A binder for this site must cover a helical surface of aromatic and aliphatic side chains while accommodating the charged groups beside them. Burying hydrocarbon is generally favorable, but taking water away from a charge is costly unless another polar partner replaces it. The target is an Arm DNA-binding domain-containing protein from Gammaproteobacteria, and the sequence may represent a single domain.

Target: MGLKCLSGRTGNKRFLLRYTVHGTKKSISIGRLPEIDVGTARQIARRHKEAIALGNDPKAERDNYRAMPTLGEFFHQTYVPYIKRHKKSWDKDVQRFTQYIEPRLGKIRYCDLRAREIQQVLFDMLEGRIHGQQYAP

Starting minibinder, 81 residues: MDKEFIESIVEIAKAAKESGQKSLLSLIQALLYVFINSYNPSDEESKEFEKIFEKILNTDDDKEMFTLLLELIKFIEKLLK

Computed backbone of the complex, before any changes:
């Protein structure tokens, strides 16, 4: 397991951490000079090594995060086709999501959704409904 | 996704019941579907989720809707233990 500094085709230098998880050799990219210096690369490598010691796999976590759709992508590509098959008033759900949810949360990946972001959307929806005409009963 | 996420869904369900707002029910349904897709359930867990969720999608009665939502939330809480 070790921090490596590699030279690319154009002479650019980059950092990665090589490690082993469950008998499989893996590597995770850390960054490139000059954006990340050796001191910063060592600090990032230490955080990865700590995660590995706790039984986690930083490369797998990064790949899963990058492959994870945003809430907007999931809604339009997965959820809408599902509710079209299973719900009569699916078009109202699309209107409600597009108006109230997507502007705030649509570009967030699911793993980044937190209770705070959801609570803020809830508060906005209740405040608008309490003080004015309800949008879609 | 964790217990705090489910607690937020419970808060939204309470607000939907008190306010009567259909938009809050739409939000809950979408978030529950996001949850189960991120959880990666077994075939048995997926069938149980879908059985309850399809009833939620097809009920016209608000009291039945909230009963089914509580049932589904209890199921999800067991998955997270």

All structures and changes in binding described here come from computation, not measurement. Each mutant is made from and compared with the parent, the best design up to that point, which is initially the starting minibinder.

The first mutation, L24Y, alters a leucine on the binder's second helix that rests against target Leu122 and Met125. The mutant comes out behind in the prediction. Tyrosine keeps both neighbors and adds a hydrogen bond to the Leu122 backbone, while binder Glu54 loses its packing against target His86. The new bond may not repay the cost of fitting a larger, more polar group.

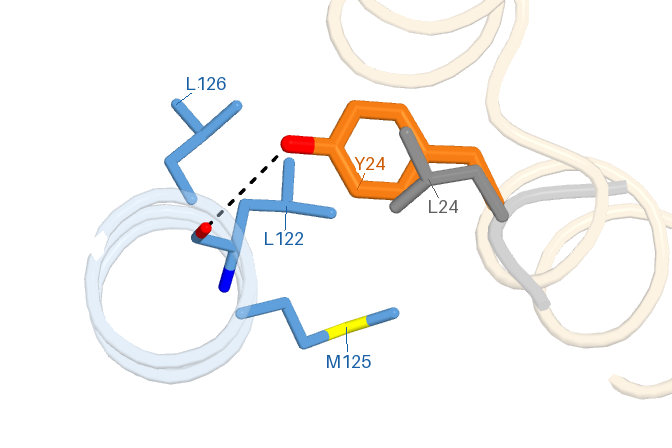
L24Y beside target Leu122, Met125 and Leu126, with the old side chain in gray, the new one in orange and target residues in blue. Only one of the repeated predictions is pictured each time, with dashes for its possible hydrogen bonds; the text follows the consensus of the predictions, so the two can differ.

Q29M and F53L are made together. Binder Gln29, on the second helix, hydrogen-bonds to target Lys87, and Phe53, on the third, lies against target Tyr79 and Tyr82. In the prediction this pair falls far behind, and the binder cannot be placed reliably. The loss of a polar amide, an aromatic ring or both could be responsible.

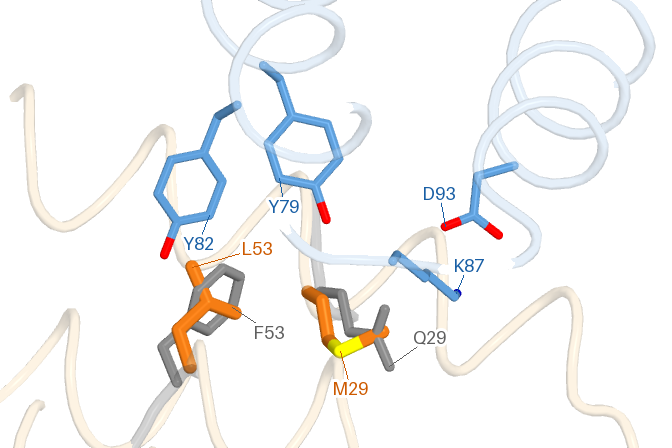
Q29M and F53L with target Tyr79, Tyr82, Lys87 and Asp93.

Another double mutant combines I12L with E54Q. In the parent, Ile12 of the first helix touches target Ile118 and Leu122, while Glu54 of the third packs against target His86 and hydrogen-bonds to it. The predicted result is a tie, and the parent is retained. Leu12 touches only Ile118, and Gln54 preserves both interactions with the histidine, which suggests that they need no negative charge.

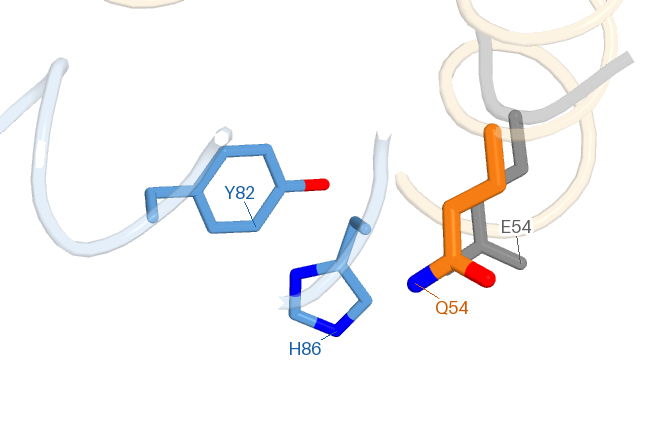
E54Q near target Tyr82 and His86.

Q29S shortens the binder glutamine that reaches target Lys87, with no accompanying mutation. It comes out far behind in the prediction, leaving no dependable model of the complex. Serine can form hydrogen bonds, but its hydroxyl stays close to the helix, so this position probably requires reach as well as polarity.

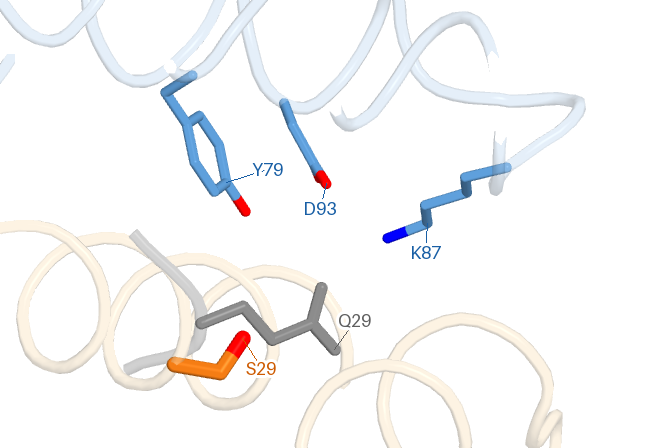
Q29S with target Tyr79, Lys87 and Asp93.

M1F and L57S change the binder's N-terminal methionine, which touches target Tyr110, and a third-helix leucine lying against target Tyr82 and Lys87. The prediction puts the mutant far behind, with its placement uncertain. Serine may offer too little nonpolar surface to replace leucine, although its effect cannot be separated from that of the new phenylalanine.

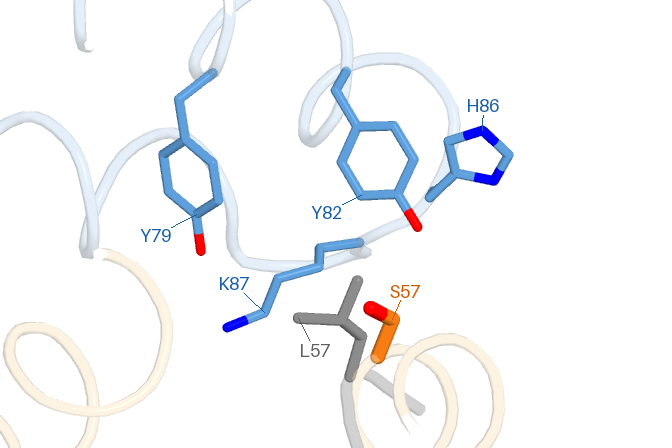
L57S with target Tyr79, Tyr82, His86 and Lys87.

On the binder's second helix, S26N replaces a serine that hydrogen-bonds to target Asp93 and Arg96. This mutant trails the parent in the prediction. Asparagine only grazes target Lys87 and Asp93, and the binder shifts. It gains contacts with target Ala115, Gln119 and Leu126, but its Gln29 and Glu11 lose their hydrogen bonds and its Met1 leaves Tyr110. The longer amide seems unable to reproduce the geometry of a short hydroxyl side chain.

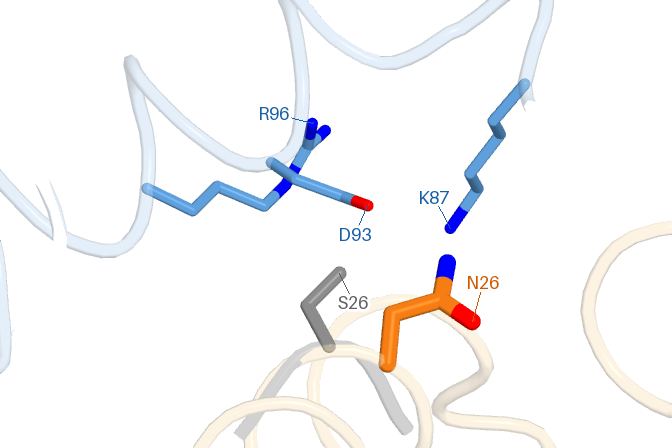
S26N among target Lys87, Asp93 and Arg96.

M1Y is paired with Y33A. Binder Met1 touches target Tyr110, while Tyr33, on the second helix, sits among target Phe74, Tyr79 and Tyr82. The pair comes out far behind in the prediction, and no trustworthy arrangement emerges. Removing a ring from an aromatic cluster is a plausible cause, but the terminal mutation may contribute.

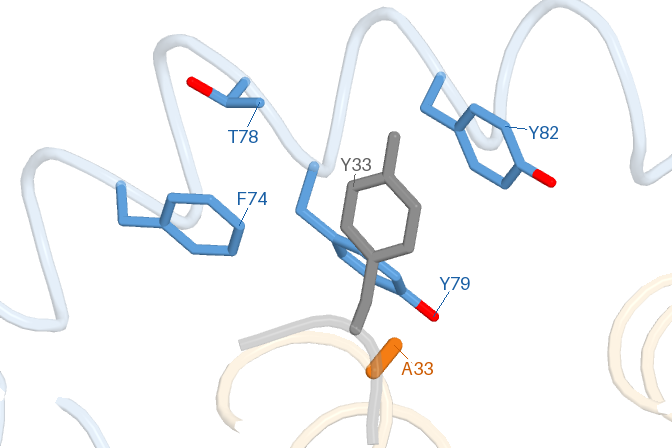
Y33A with target Phe74, Thr78, Tyr79 and Tyr82.

E11F puts a ring on the binder's first helix, in place of a glutamate that hydrogen-bonds to target Gln119. In predicted binding, the mutant comes out behind. Phenylalanine lies against target Gln119, Leu122 and Phe123, but this added packing apparently does not compensate for giving up the polar group.

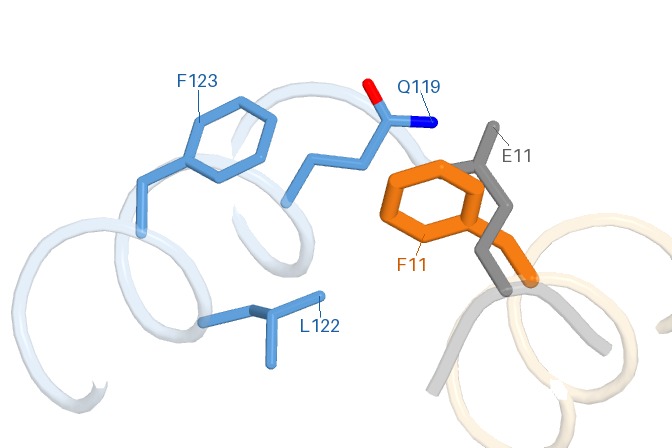
E11F beside target Gln119, Leu122 and Phe123.

L57E introduces a carboxylate where the binder's leucine meets target Tyr82 and Lys87. The mutant lands far behind in the prediction, without a well-defined complex. Although a nearby lysine might seem to invite an acid, much of its side chain is hydrocarbon, and that stem and the tyrosine ring probably prefer a nonpolar neighbor.

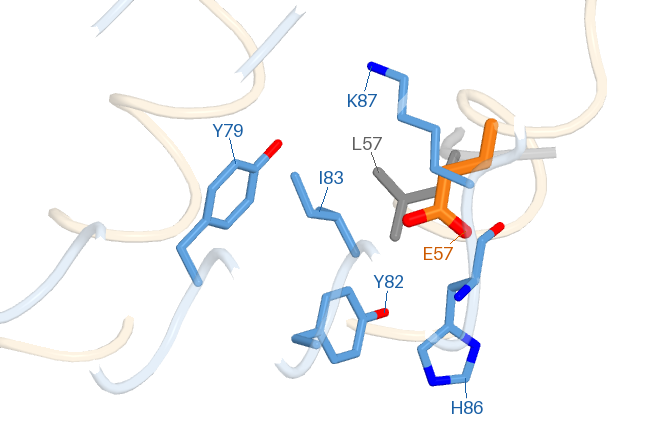
L57E with target Tyr82, Ile83, His86 and Lys87.

At the start of the binder's second helix, K22I replaces a lysine that touches target Pro137. The prediction leaves this mutant far behind and cannot settle where it sits. The proline contact does not explain so large an effect, though a flexible, charged residue may suit this helix end better than a branched hydrocarbon.

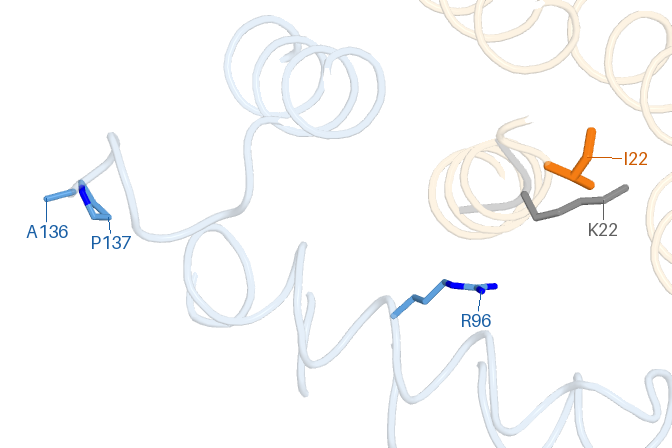
K22I near target Arg96, Ala136 and Pro137.

V34Y enlarges a valine on the binder's second helix that contacts target Phe74 and Tyr110. Mutant and parent come out level in the prediction, so valine stays. Tyrosine meets the same rings, while binder Met1 loses touch with Tyr110. The extra bulk appears to be tolerated without finding a new partner.

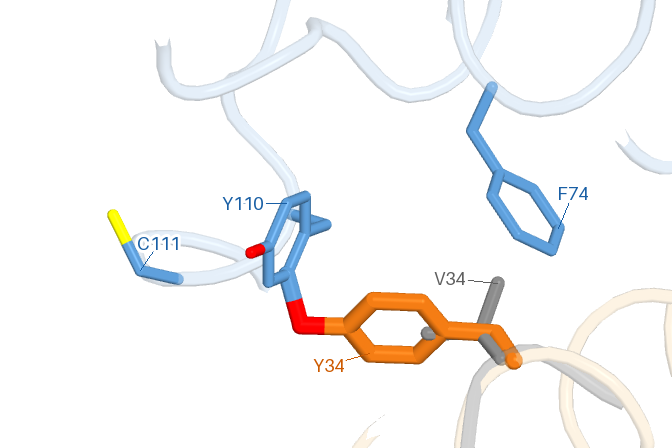
V34Y beside target Phe74, Tyr110 and Cys111, with the old binder superimposed on the new pose.

I12L is now made alone, at the binder position facing target Ile118 and Leu122. It draws even with the parent in the prediction and is not carried forward. Leucine here keeps both contacts, suggesting that this aliphatic patch is fairly indifferent to where the side chain branches.

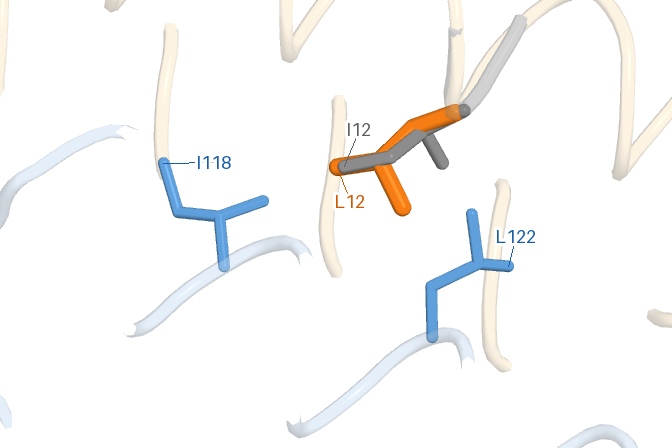
I12L against target Ile118 and Leu122.

A15S adds a hydroxyl to a first-helix alanine of the binder that rests on target Leu126. The mutant falls behind in the prediction. Serine makes no persistent contact, and the binder also loses the hydrogen bond from Glu11 to target Gln119 and the packing of Ser38 on target Tyr110. A hydroxyl is probably a poor match for leucine, and serine's lower helix propensity may add to the cost.

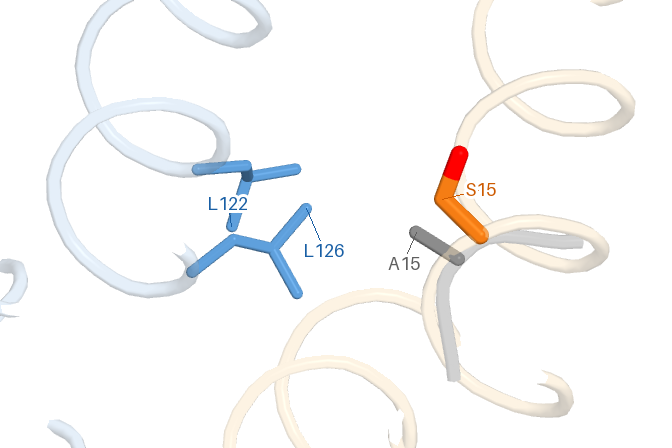
A15S with target Leu122 and Leu126.

In the middle of the binder's second helix, A30F replaces an alanine that touches target Tyr79. This mutant comes out ahead in the prediction and becomes the parent. The ring keeps Tyr79 and reaches target Leu71, Phe74, Phe75 and Phe97, apparently filling a hydrophobic pocket that a methyl group leaves largely empty. Binder Glu11, Val34 and Leu57 also gain contacts with target Leu122, Leu71 and Ile83, respectively, although Glu54 loses its hydrogen bond to target His86.

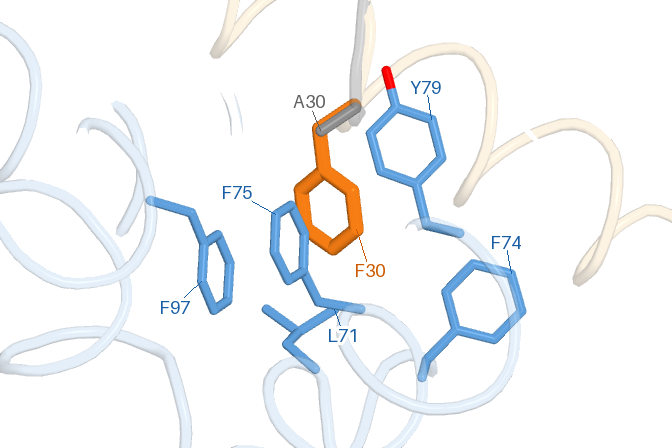
A30F among target Leu71, Phe74, Phe75, Tyr79 and Phe97.

With Phe30 in place, K22E and S26T alter the binder lysine next to target Pro137 and the serine bonded to target Asp93 and Arg96. The prediction places the pair ahead, and both mutations join the parent. Glu22 packs against Arg96, where its charge may be favorable, though no salt bridge is modelled. Thr26 keeps the hydrogen bond to Asp93, gives up the one to Arg96, and packs against both residues and target Ile101.

Elsewhere, binder Gln21 gains a hydrogen bond to the target's Met125 backbone and Glu50 engages target Tyr82, while Leu57 loses contact with Tyr82 and Ile83. Threonine plausibly helps by adding a methyl while preserving the short hydroxyl, but neither mutation can be credited alone.

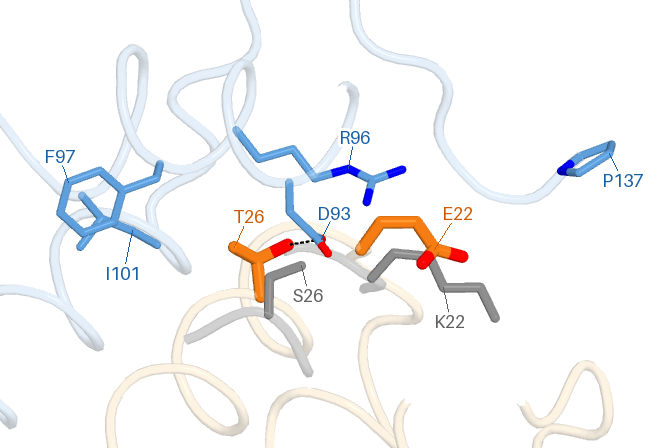
S26T and K22E with target Asp93, Arg96, Phe97, Ile101 and Pro137.

Q29R exchanges the binder glutamine bonded to target Lys87 for arginine. It comes out level with the new parent in the prediction and is set aside. Arginine forms a salt bridge with target Asp93 but lies near the positive charges of Lys87 and Arg96, and binder Glu50 disengages from target Tyr82. A long polar side chain seems acceptable here, with attraction and repulsion perhaps cancelling.

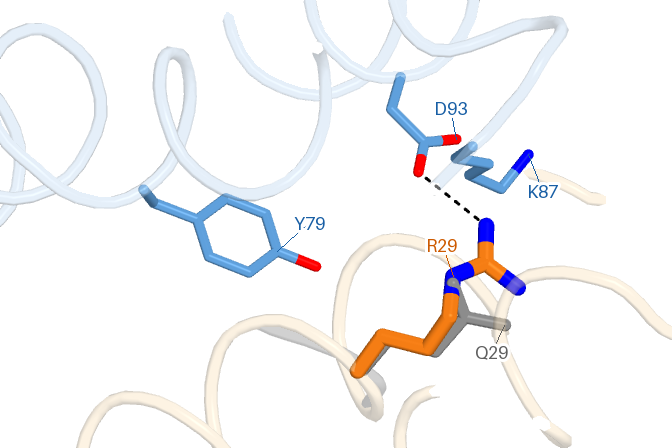
Q29R with target Tyr79, Lys87 and Asp93.

Y33F removes the hydroxyl from the binder ring that contacts target Phe74, Tyr79 and Tyr82. Neither mutant nor parent pulls ahead in the prediction, and tyrosine is kept. Phenylalanine retains those neighbors and adds target Thr78, while binder Glu50 loses its packing on Tyr82. The ring, more than its hydroxyl, appears to be what this cluster recognizes.

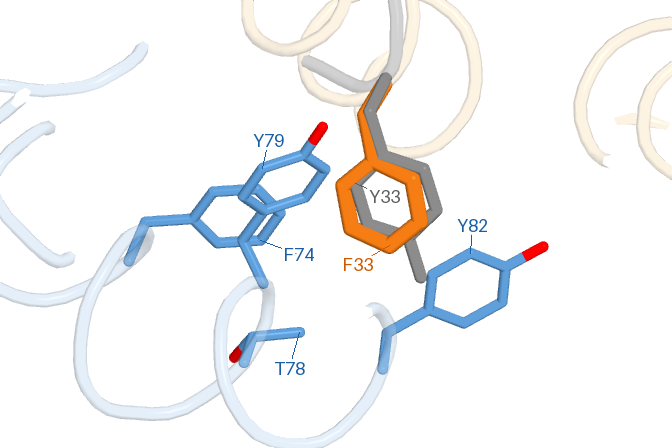
Y33F among target Phe74, Thr78, Tyr79 and Tyr82.

Q21N shortens the binder loop residue bonded to the target's Met125 backbone, and N37Q lengthens a second-helix residue touching target Phe74. Together they come out level in the prediction, leaving the parent unchanged. Asn21 has no lasting contact, Gln37 still meets Phe74, and binder Glu50 no longer packs on target Tyr82. The loop's hydrogen bond may be worth little, unless the other mutation masks its loss.

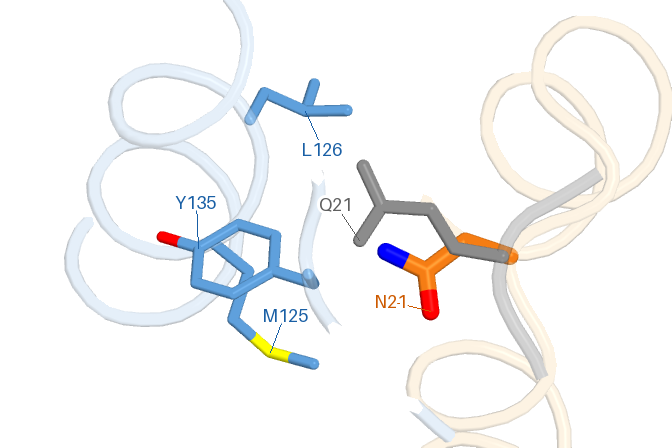
Q21N near target Met125, Leu126 and Tyr135.

The best design overall carries K22E, S26T and A30F. It comes out far ahead of the starting minibinder in the prediction, with a confidently modelled interface.

Final design: MDKEFIESIVEIAKAAKESGQESLLTLIQFLLYVFINSYNPSDEESKEFEKIFEKILNTDDDKEMFTLLLELIKFIEKLLK

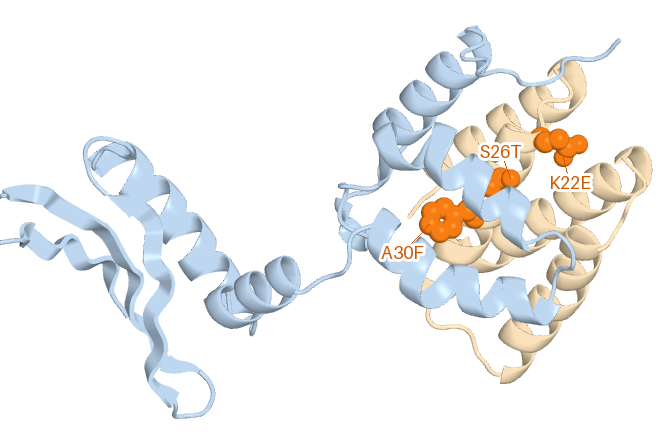
The whole final complex, with the target in pale blue, the binder in pale orange and the side chains changed by K22E, S26T and A30F as orange spheres.

The predictions favor a binder whose second helix carries the center of the interface. Its position 30 is best served by a large hydrophobic ring in the target pocket of Leu71, Phe74, Phe75, Tyr79 and Phe97, with either tyrosine or phenylalanine at position 33. Facing the target's Lys87, Asp93 and Arg96, they favor a short hydroxyl side chain at binder position 26, a long polar one at 29 and a charged one at 22, with Thr26 and Glu22 the best pairing tried. On the flanks, they favor alanine at 15, leucine at 24 and 57, and glutamate over phenylalanine at 11. Position 12 accepts isoleucine or leucine, and position 34 valine or tyrosine.

The changes to avoid, by the same predictions, are polar groups at the binder's nonpolar positions 15, 24 and 57, a short side chain at 29, asparagine at 26 and isoleucine at 22. Added aromatic bulk is favored where the target appears to offer a pocket for it, and brings no predicted gain in the other mutants tried.